# Editing a minibinder against a LexA DNA-binding domain protein

The surface this binder covers is mostly helical, a mix of greasy and polar side chains bordered by an arginine-rich loop. It belongs to a LexA repressor DNA-binding domain-containing protein from Bacteroidota.

Target sequence: MRLASGNRRFRQSHVSLYSAILMYHDRASCQNPFRVSRRELMKHSAIRSYATYHKCMGELIANGLIEYEPSYHPNLASRVTLLNNNGEL

Starting 64-residue binder: MKKKKKKKKKEIEIIMDLIEQLYAEDKDDDDGEDFFKFVRFFIKYAKKNPKILRKLLKFLLKLL

Every structure here, and every gain, loss or tie, is a computational estimate rather than a measurement. All edits are to the binder, each made on the current lead, the best design so far.

## D to A at position 29, D to E at position 30

The starting binder has no reliable pose, so these loop aspartates have no known partners. What happens when one loses its charge and the other lengthens?

Predicted binding is stronger, and this design becomes the current lead. Both new residues only graze target Q12, which does little to explain the gain.

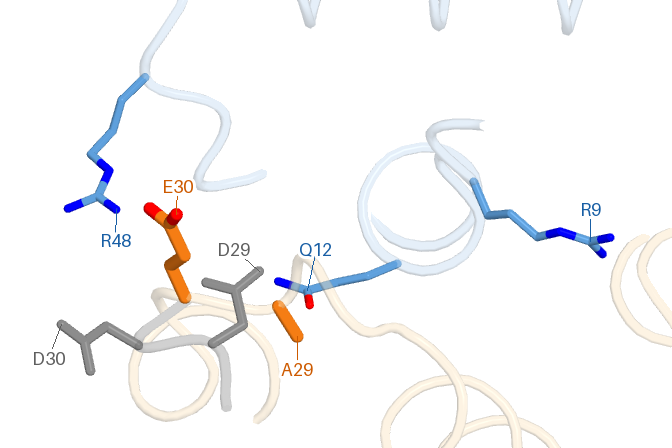
D to A at 29 and D to E at 30 near target R9, Q12 and R48, with old side chains gray, new ones orange and target residues blue. Each close-up shows one of several predicted models, with close polar atoms joined by dashes; the discussion ignores those that don't recur across predictions.

## N to R at position 49, K to R at positions 55 and 58

Loop residue N49 hydrogen-bonds to target D26. In helix 3, K55 rests on target L22 and L82, while K58 brushes target N85. How do arginines compare?

They are expected to enhance affinity, and all three stay. R49 forms a salt bridge with target D26, R55 keeps the leucine contacts, and R58 skims target N84. The charge pair is a plausible cause, though it is not isolated.

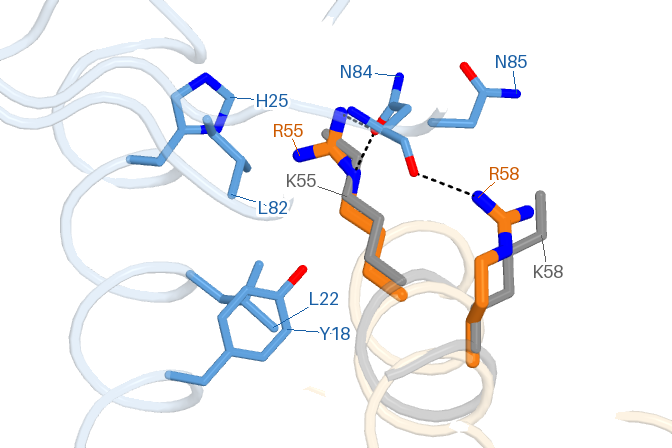
K to R at 55 and 58, near target L22, L82, N84 and N85.

## R to G at position 55, L to V at 56, R to F at 58

Binder R55 lies against target L22 and L82, L56 grazes target S19 and L22, and R58 grazes target N84. Can helix 3 take this remodelling?

Computed binding goes down sharply. G55 gives up the leucine packing, V56 and F58 make only glancing contacts, and binder I19 and F35 lose their grip on target V15. Glycine may also weaken the helix.

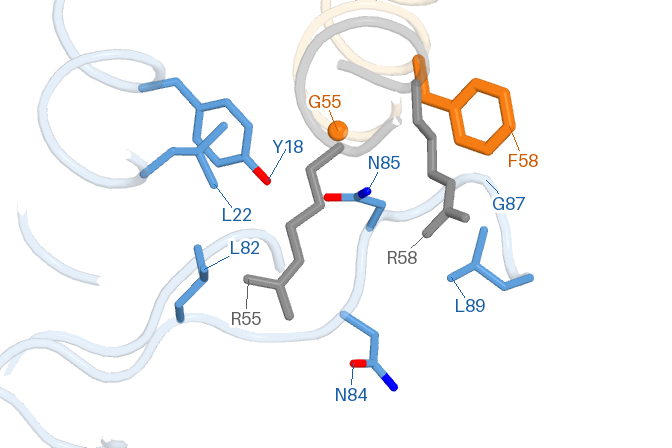
R to G at 55 and R to F at 58, near target L22, L82 and N85.

## F to I at position 42, R to K at 55

F42, in helix 2, covers target S19, L22 and M23, and R55 meets target L22 and L82. Will smaller side chains serve?

The pair is predicted to impair binding. K55 keeps both partners, but I42 no longer reaches target L22, suggesting that the ring spans this patch better.

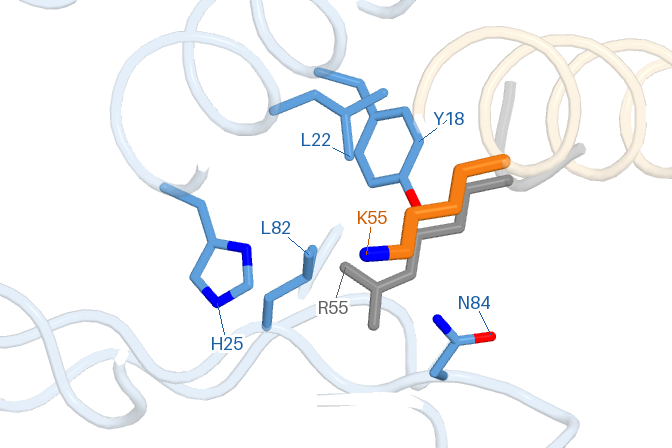
R to K at 55, near target L22 and L82.

## Y to F at position 23, R to Y at 58

Y23, in helix 1, leans on target Q12, while R58 hardly reaches target N84. What comes of removing a hydroxyl and adding a ring?

Predicted binding is about the same, so the current lead stays. F23 still meets target Q12 and Y58 settles against target N85, but losses elsewhere, including binder I19 against target V15, may offset that.

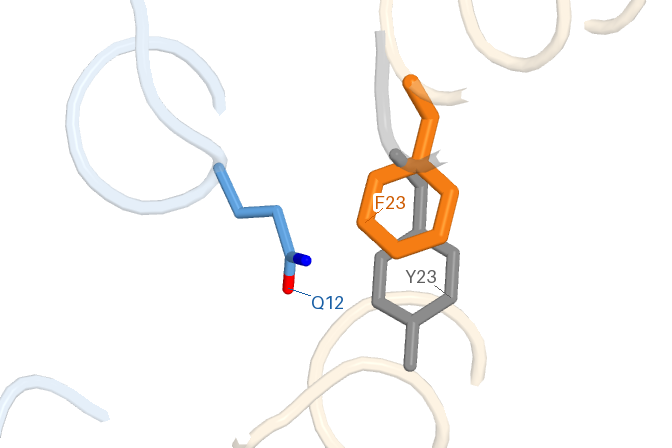
Y to F at 23, beside target Q12.

## I to L at position 43, K to M at 62

I43, in helix 2, has no lasting target contact, and K62, in helix 3, hydrogen-bonds to the backbone of target N63. What does this less polar combination do?

It is predicted to stabilize the complex and becomes the current lead. M62 lies against target L65, a natural hydrophobic partner. L43 stays off the interface but could help the fold.

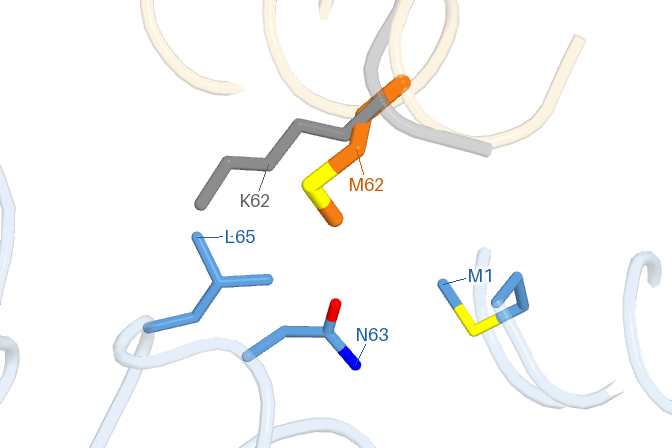
K to M at 62, near target N63 and L65.

## F to W at position 42, I to F at 52, F to M at 59

Binder F42 covers target S19, L22 and M23, and I52 meets target L22 and D26. F59 nestles among target H14, V15, Y18, L60 and L65. Can this central group be reshaped?

Predicted binding is weaker, and the pose shifts. W42 moves toward target V15 and S16, F52 adds target M23, and M59 keeps only Y18 of its former partners. Leaving that pocket probably costs something, though the edits cannot be separated.

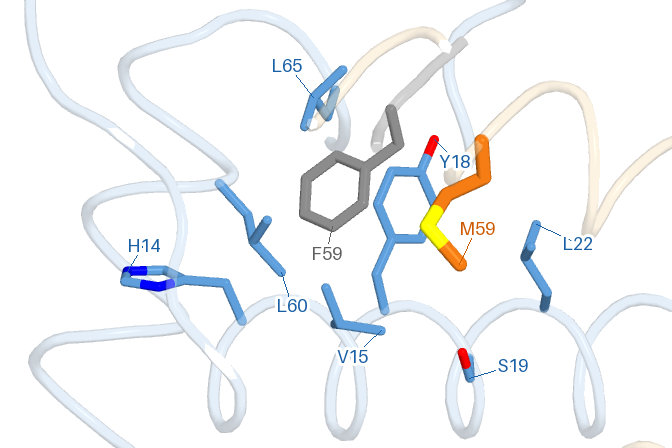
F to M at 59, among target H14, V15, Y18, L60 and L65.

## A to F at position 29, L to F at 56, L to V at 60

Binder A29 now has no stable partner, L56 skims target Y18, S19 and L22, and L60 presses on target V15. What if the bulk is redistributed?

Computed binding hardly changes, and the edits are dropped. In a shifted pose, F29 meets target Q12 and F56 meets target V15 and L22, while V60 loses contact. Gains and losses seem to cancel.

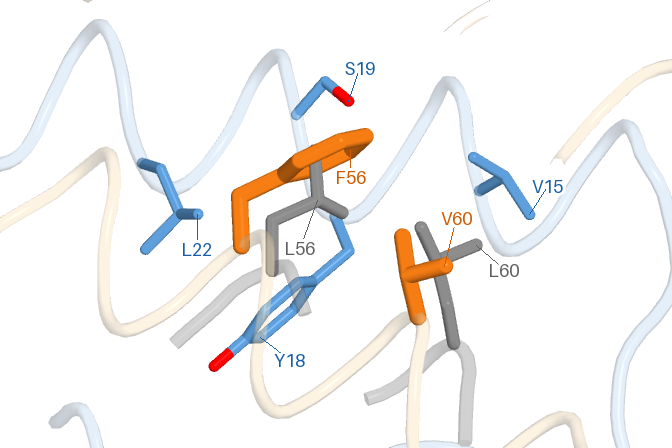
L to F at 56 and L to V at 60, near target V15 and L22.

## L to F at position 56

Binder L56 only brushes target Y18, S19 and L22. How does the ring fare alone?

It is expected to reduce affinity, although F56 packs against target V15, S19 and L22. Crowding is one possibility, which the smaller V60 or shifted pose may have relieved in the previous design.

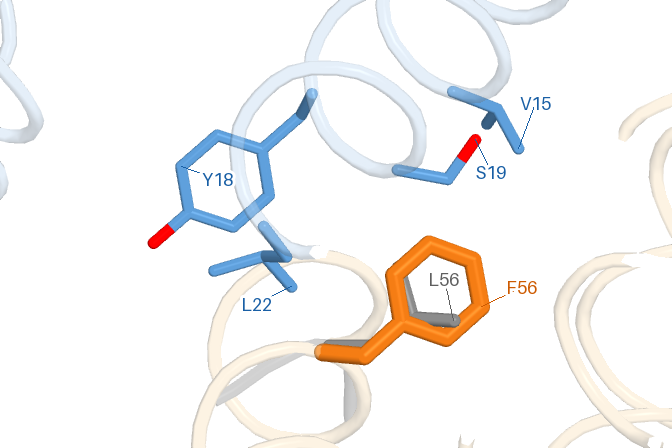
L to F at 56, near target V15, S19 and L22.

## E to Q at position 30, R to E at 49, L to Y at 63

Binder E30 grazes target Q12, R49 pairs with target D26, and L63 lightly touches target M1, R11 and V15. What follows from altered charges and a new ring?

The edits are predicted to destabilize the complex, and the pose moves. Q30 gains a backbone hydrogen bond to target Q12, and Y63 meets target F10, N63 and L65. However, E49 puts negative charge beside target D26, likely turning attraction into repulsion.

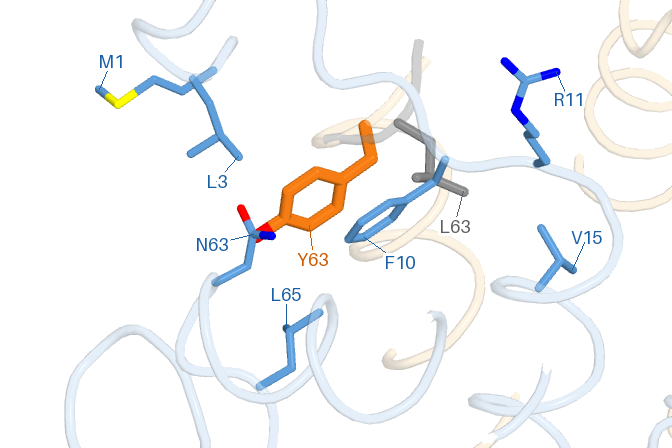
L to Y at 63, near target F10, N63 and L65.

## A to D at position 29, F to N at 41

A29 lacks a steady partner, while F41, in helix 2, rests on target M23. Do polar residues suit these spots?

Computed binding goes down. Neither new residue holds a target contact, and binder I19, Y23 and F38 also lose packing. Uncovering the greasy target M23 may contribute.

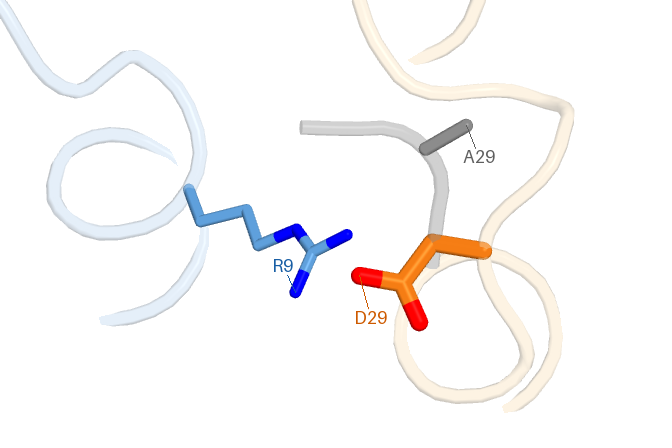
A to D at 29, near target R9.

## D to G at position 28

Binder D28 sits in a loop against target R9. What happens without its side chain?

Removing it is predicted to improve binding, and the edit is kept. G28 makes no lasting contact, but binder D26 now engages target R11 through packing, a salt bridge and a hydrogen bond to its backbone. Glycine's flexibility probably lets the loop settle there.

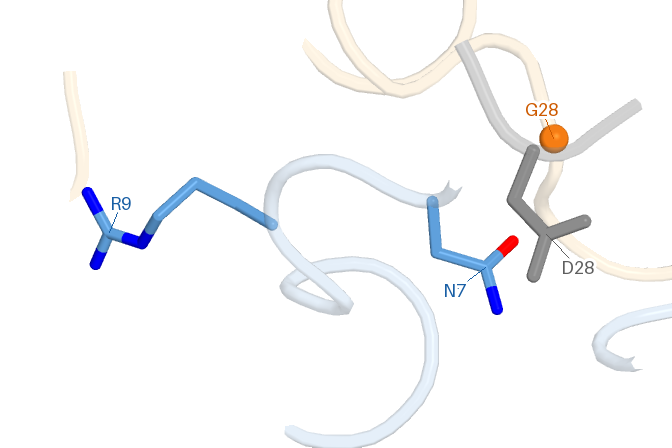
D to G at 28, near target N7 and R9.

## I to F at position 19, D to N at 31, K to R at 51

I19, in helix 1, packs against target V15, D31 brushes target Q12, and K51 has no regular partner. How does this trio of edits fare?

Predicted binding is much weaker. F19 still meets target V15, N31 grazes target R48, and R51 stays free. Binder D26 and L63 lose their hydrogen bonds with target R11, hinting at a disturbed loop interface.

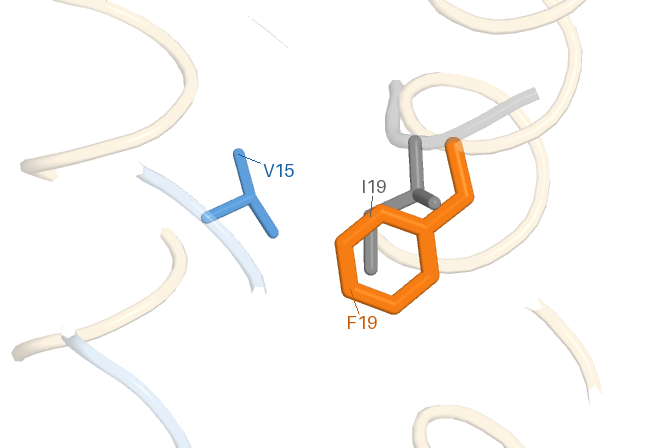
I to F at 19, beside target V15.

## L to F at position 22, E to K at 25, L to G at 64

In helix 1, binder L22 contacts target R11 and V15, and E25 forms a salt bridge with that arginine, which L64 also skims. Can its surroundings change?

These edits are expected to reduce affinity greatly. F22 keeps only target R11, while K25 and G64 lose contact. The charge reversal removes the salt bridge and may repel the arginine.

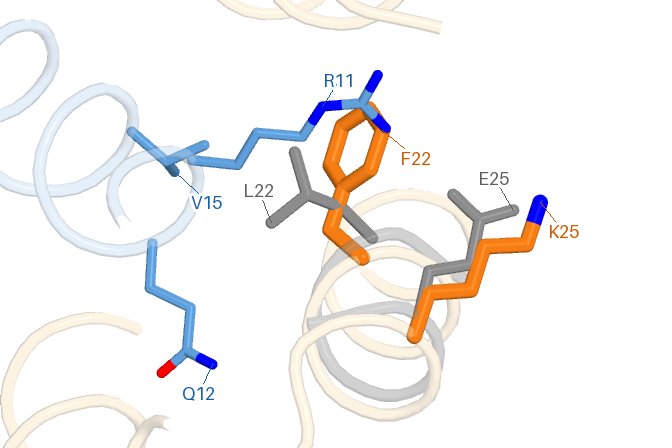
L to F at 22 and E to K at 25, near target R11 and V15.

## I to L at position 52

I52, in helix 3, lies against target L22 and D26. Does its branching matter?

Predicted binding is essentially unchanged, and isoleucine stays. L52 keeps both partners, so either shape appears to fit.

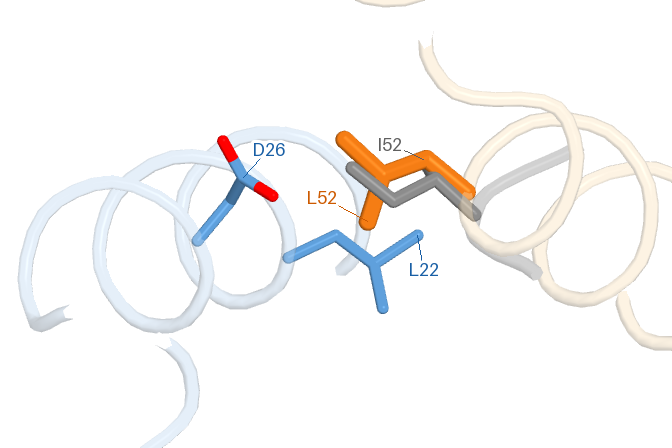
I to L at 52, beside target L22 and D26.

## L to T at position 56, L to I at 63

Binder L56 grazes target Y18, S19 and L22, and L63 makes a backbone hydrogen bond to target R11. How do beta-branched replacements behave?

Together they are predicted to impair binding. T56 just reaches target L22 and I63 meets target F10, while binder E25 and D26 lose bonds to target R11. Beta branching suits helices less well and may unsettle helix 3.

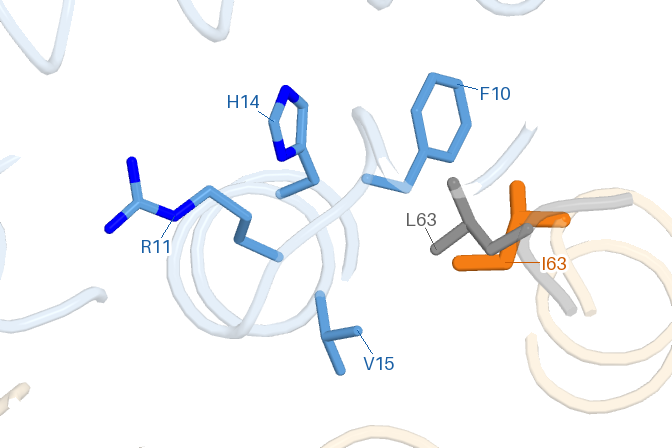
L to I at 63, near target F10 and R11.

## E to D at position 25, R to H at 55, F to T at 59

Binder E25 pairs with target R11, R55 covers target L22 and L82, and F59 fills the pocket by target Y18. Can shorter side chains do these jobs?

Computed binding falls steeply. H55 adds hydrogen bonds to target Y18 and the backbone of target N84. Yet D25 misses the arginine and T59 retains only target Y18 and L65, losses that likely outweigh the gains.

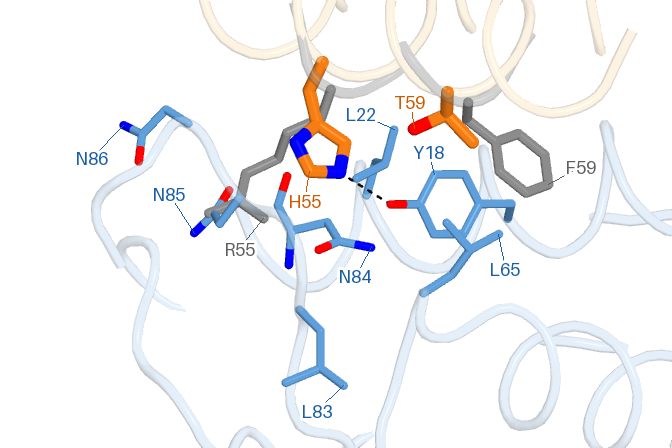
R to H at 55 and F to T at 59, near target Y18, L65 and N84.

## I to F at position 19, K to R at 51

Binder I19 rests on target V15, and K51 is unengaged. What do these edits do with D31 left intact?

They are predicted to destabilize the complex severely, so the earlier loss did not require N31. F19 remains on target V15 and R51 brushes target C30, but binder Y23 and D26 lose contacts.

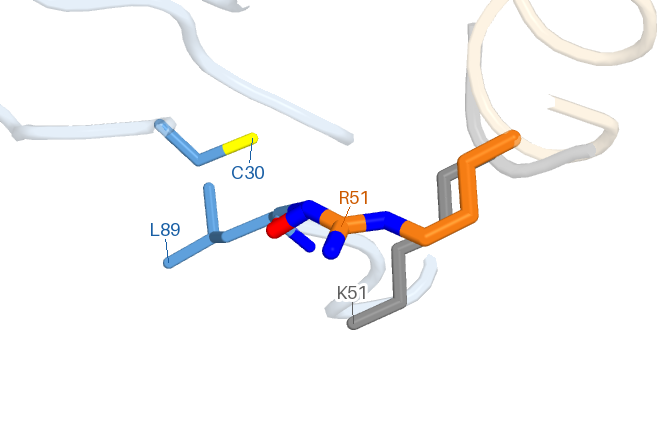
K to R at 51, near target C30 and L89.

## I to F at position 19

What if I19, against target V15, is the only residue changed?

Predicted binding is again far weaker, so this edit alone is enough. F19 keeps target V15, but binder Y23 leaves target Q12 and binder D26 stops packing against target R9 and R11. The ring probably displaces helix 1 and the following loop.

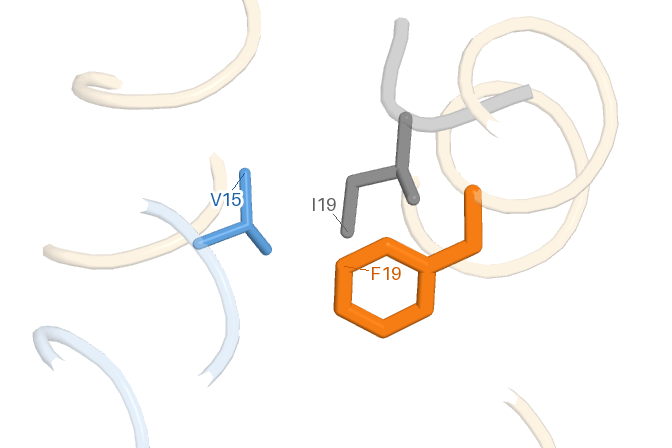
I to F at 19 alone, beside target V15.

## What this target wants

The best design is the one that introduced G28, and it also carries A29, E30, L43, R49, R55, R58 and M62. Its predicted binding is far stronger than the start's, with a confidently modelled interface.

Final sequence: MKKKKKKKKKEIEIIMDLIEQLYAEDKGAEDGEDFFKFVRFFLKYAKKRPKILRRLLRFLLMLL

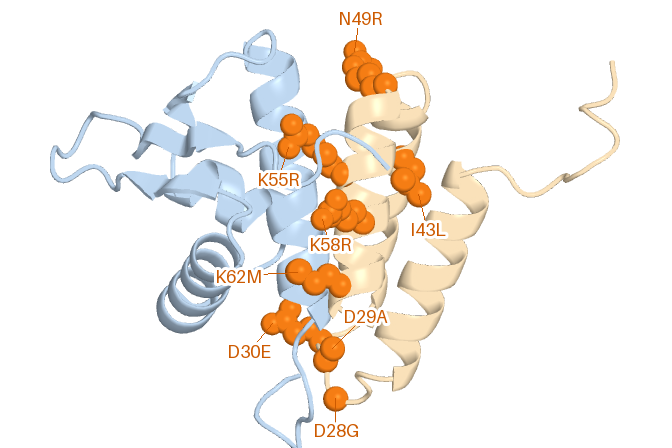
The final complex, with the target pale blue, the binder pale orange and side chains that differ from the start as orange spheres.

The predictions favor a hydrophobic center. Binder I19, L22, F35 and L60 surround target V15, while F38, F41 and F42 cover the stretch from target S16 to M23. Binder F59 fills the pocket by target Y18, R55 lies across target L22 and L82, and position 52 accepts isoleucine or leucine.

At the edges, they favor complementary charges: binder E25 and D26 for target R11, apparently helped by a flexible G28, and binder R49 for target D26, which binder Y45 also hydrogen-bonds.

Avoid phenylalanine at binder position 19, or alone at 56. Reversing the charges at 25 or 49 and replacing the rings at 41, 42 or 59 also look unfavorable, though these were tested only alongside other edits.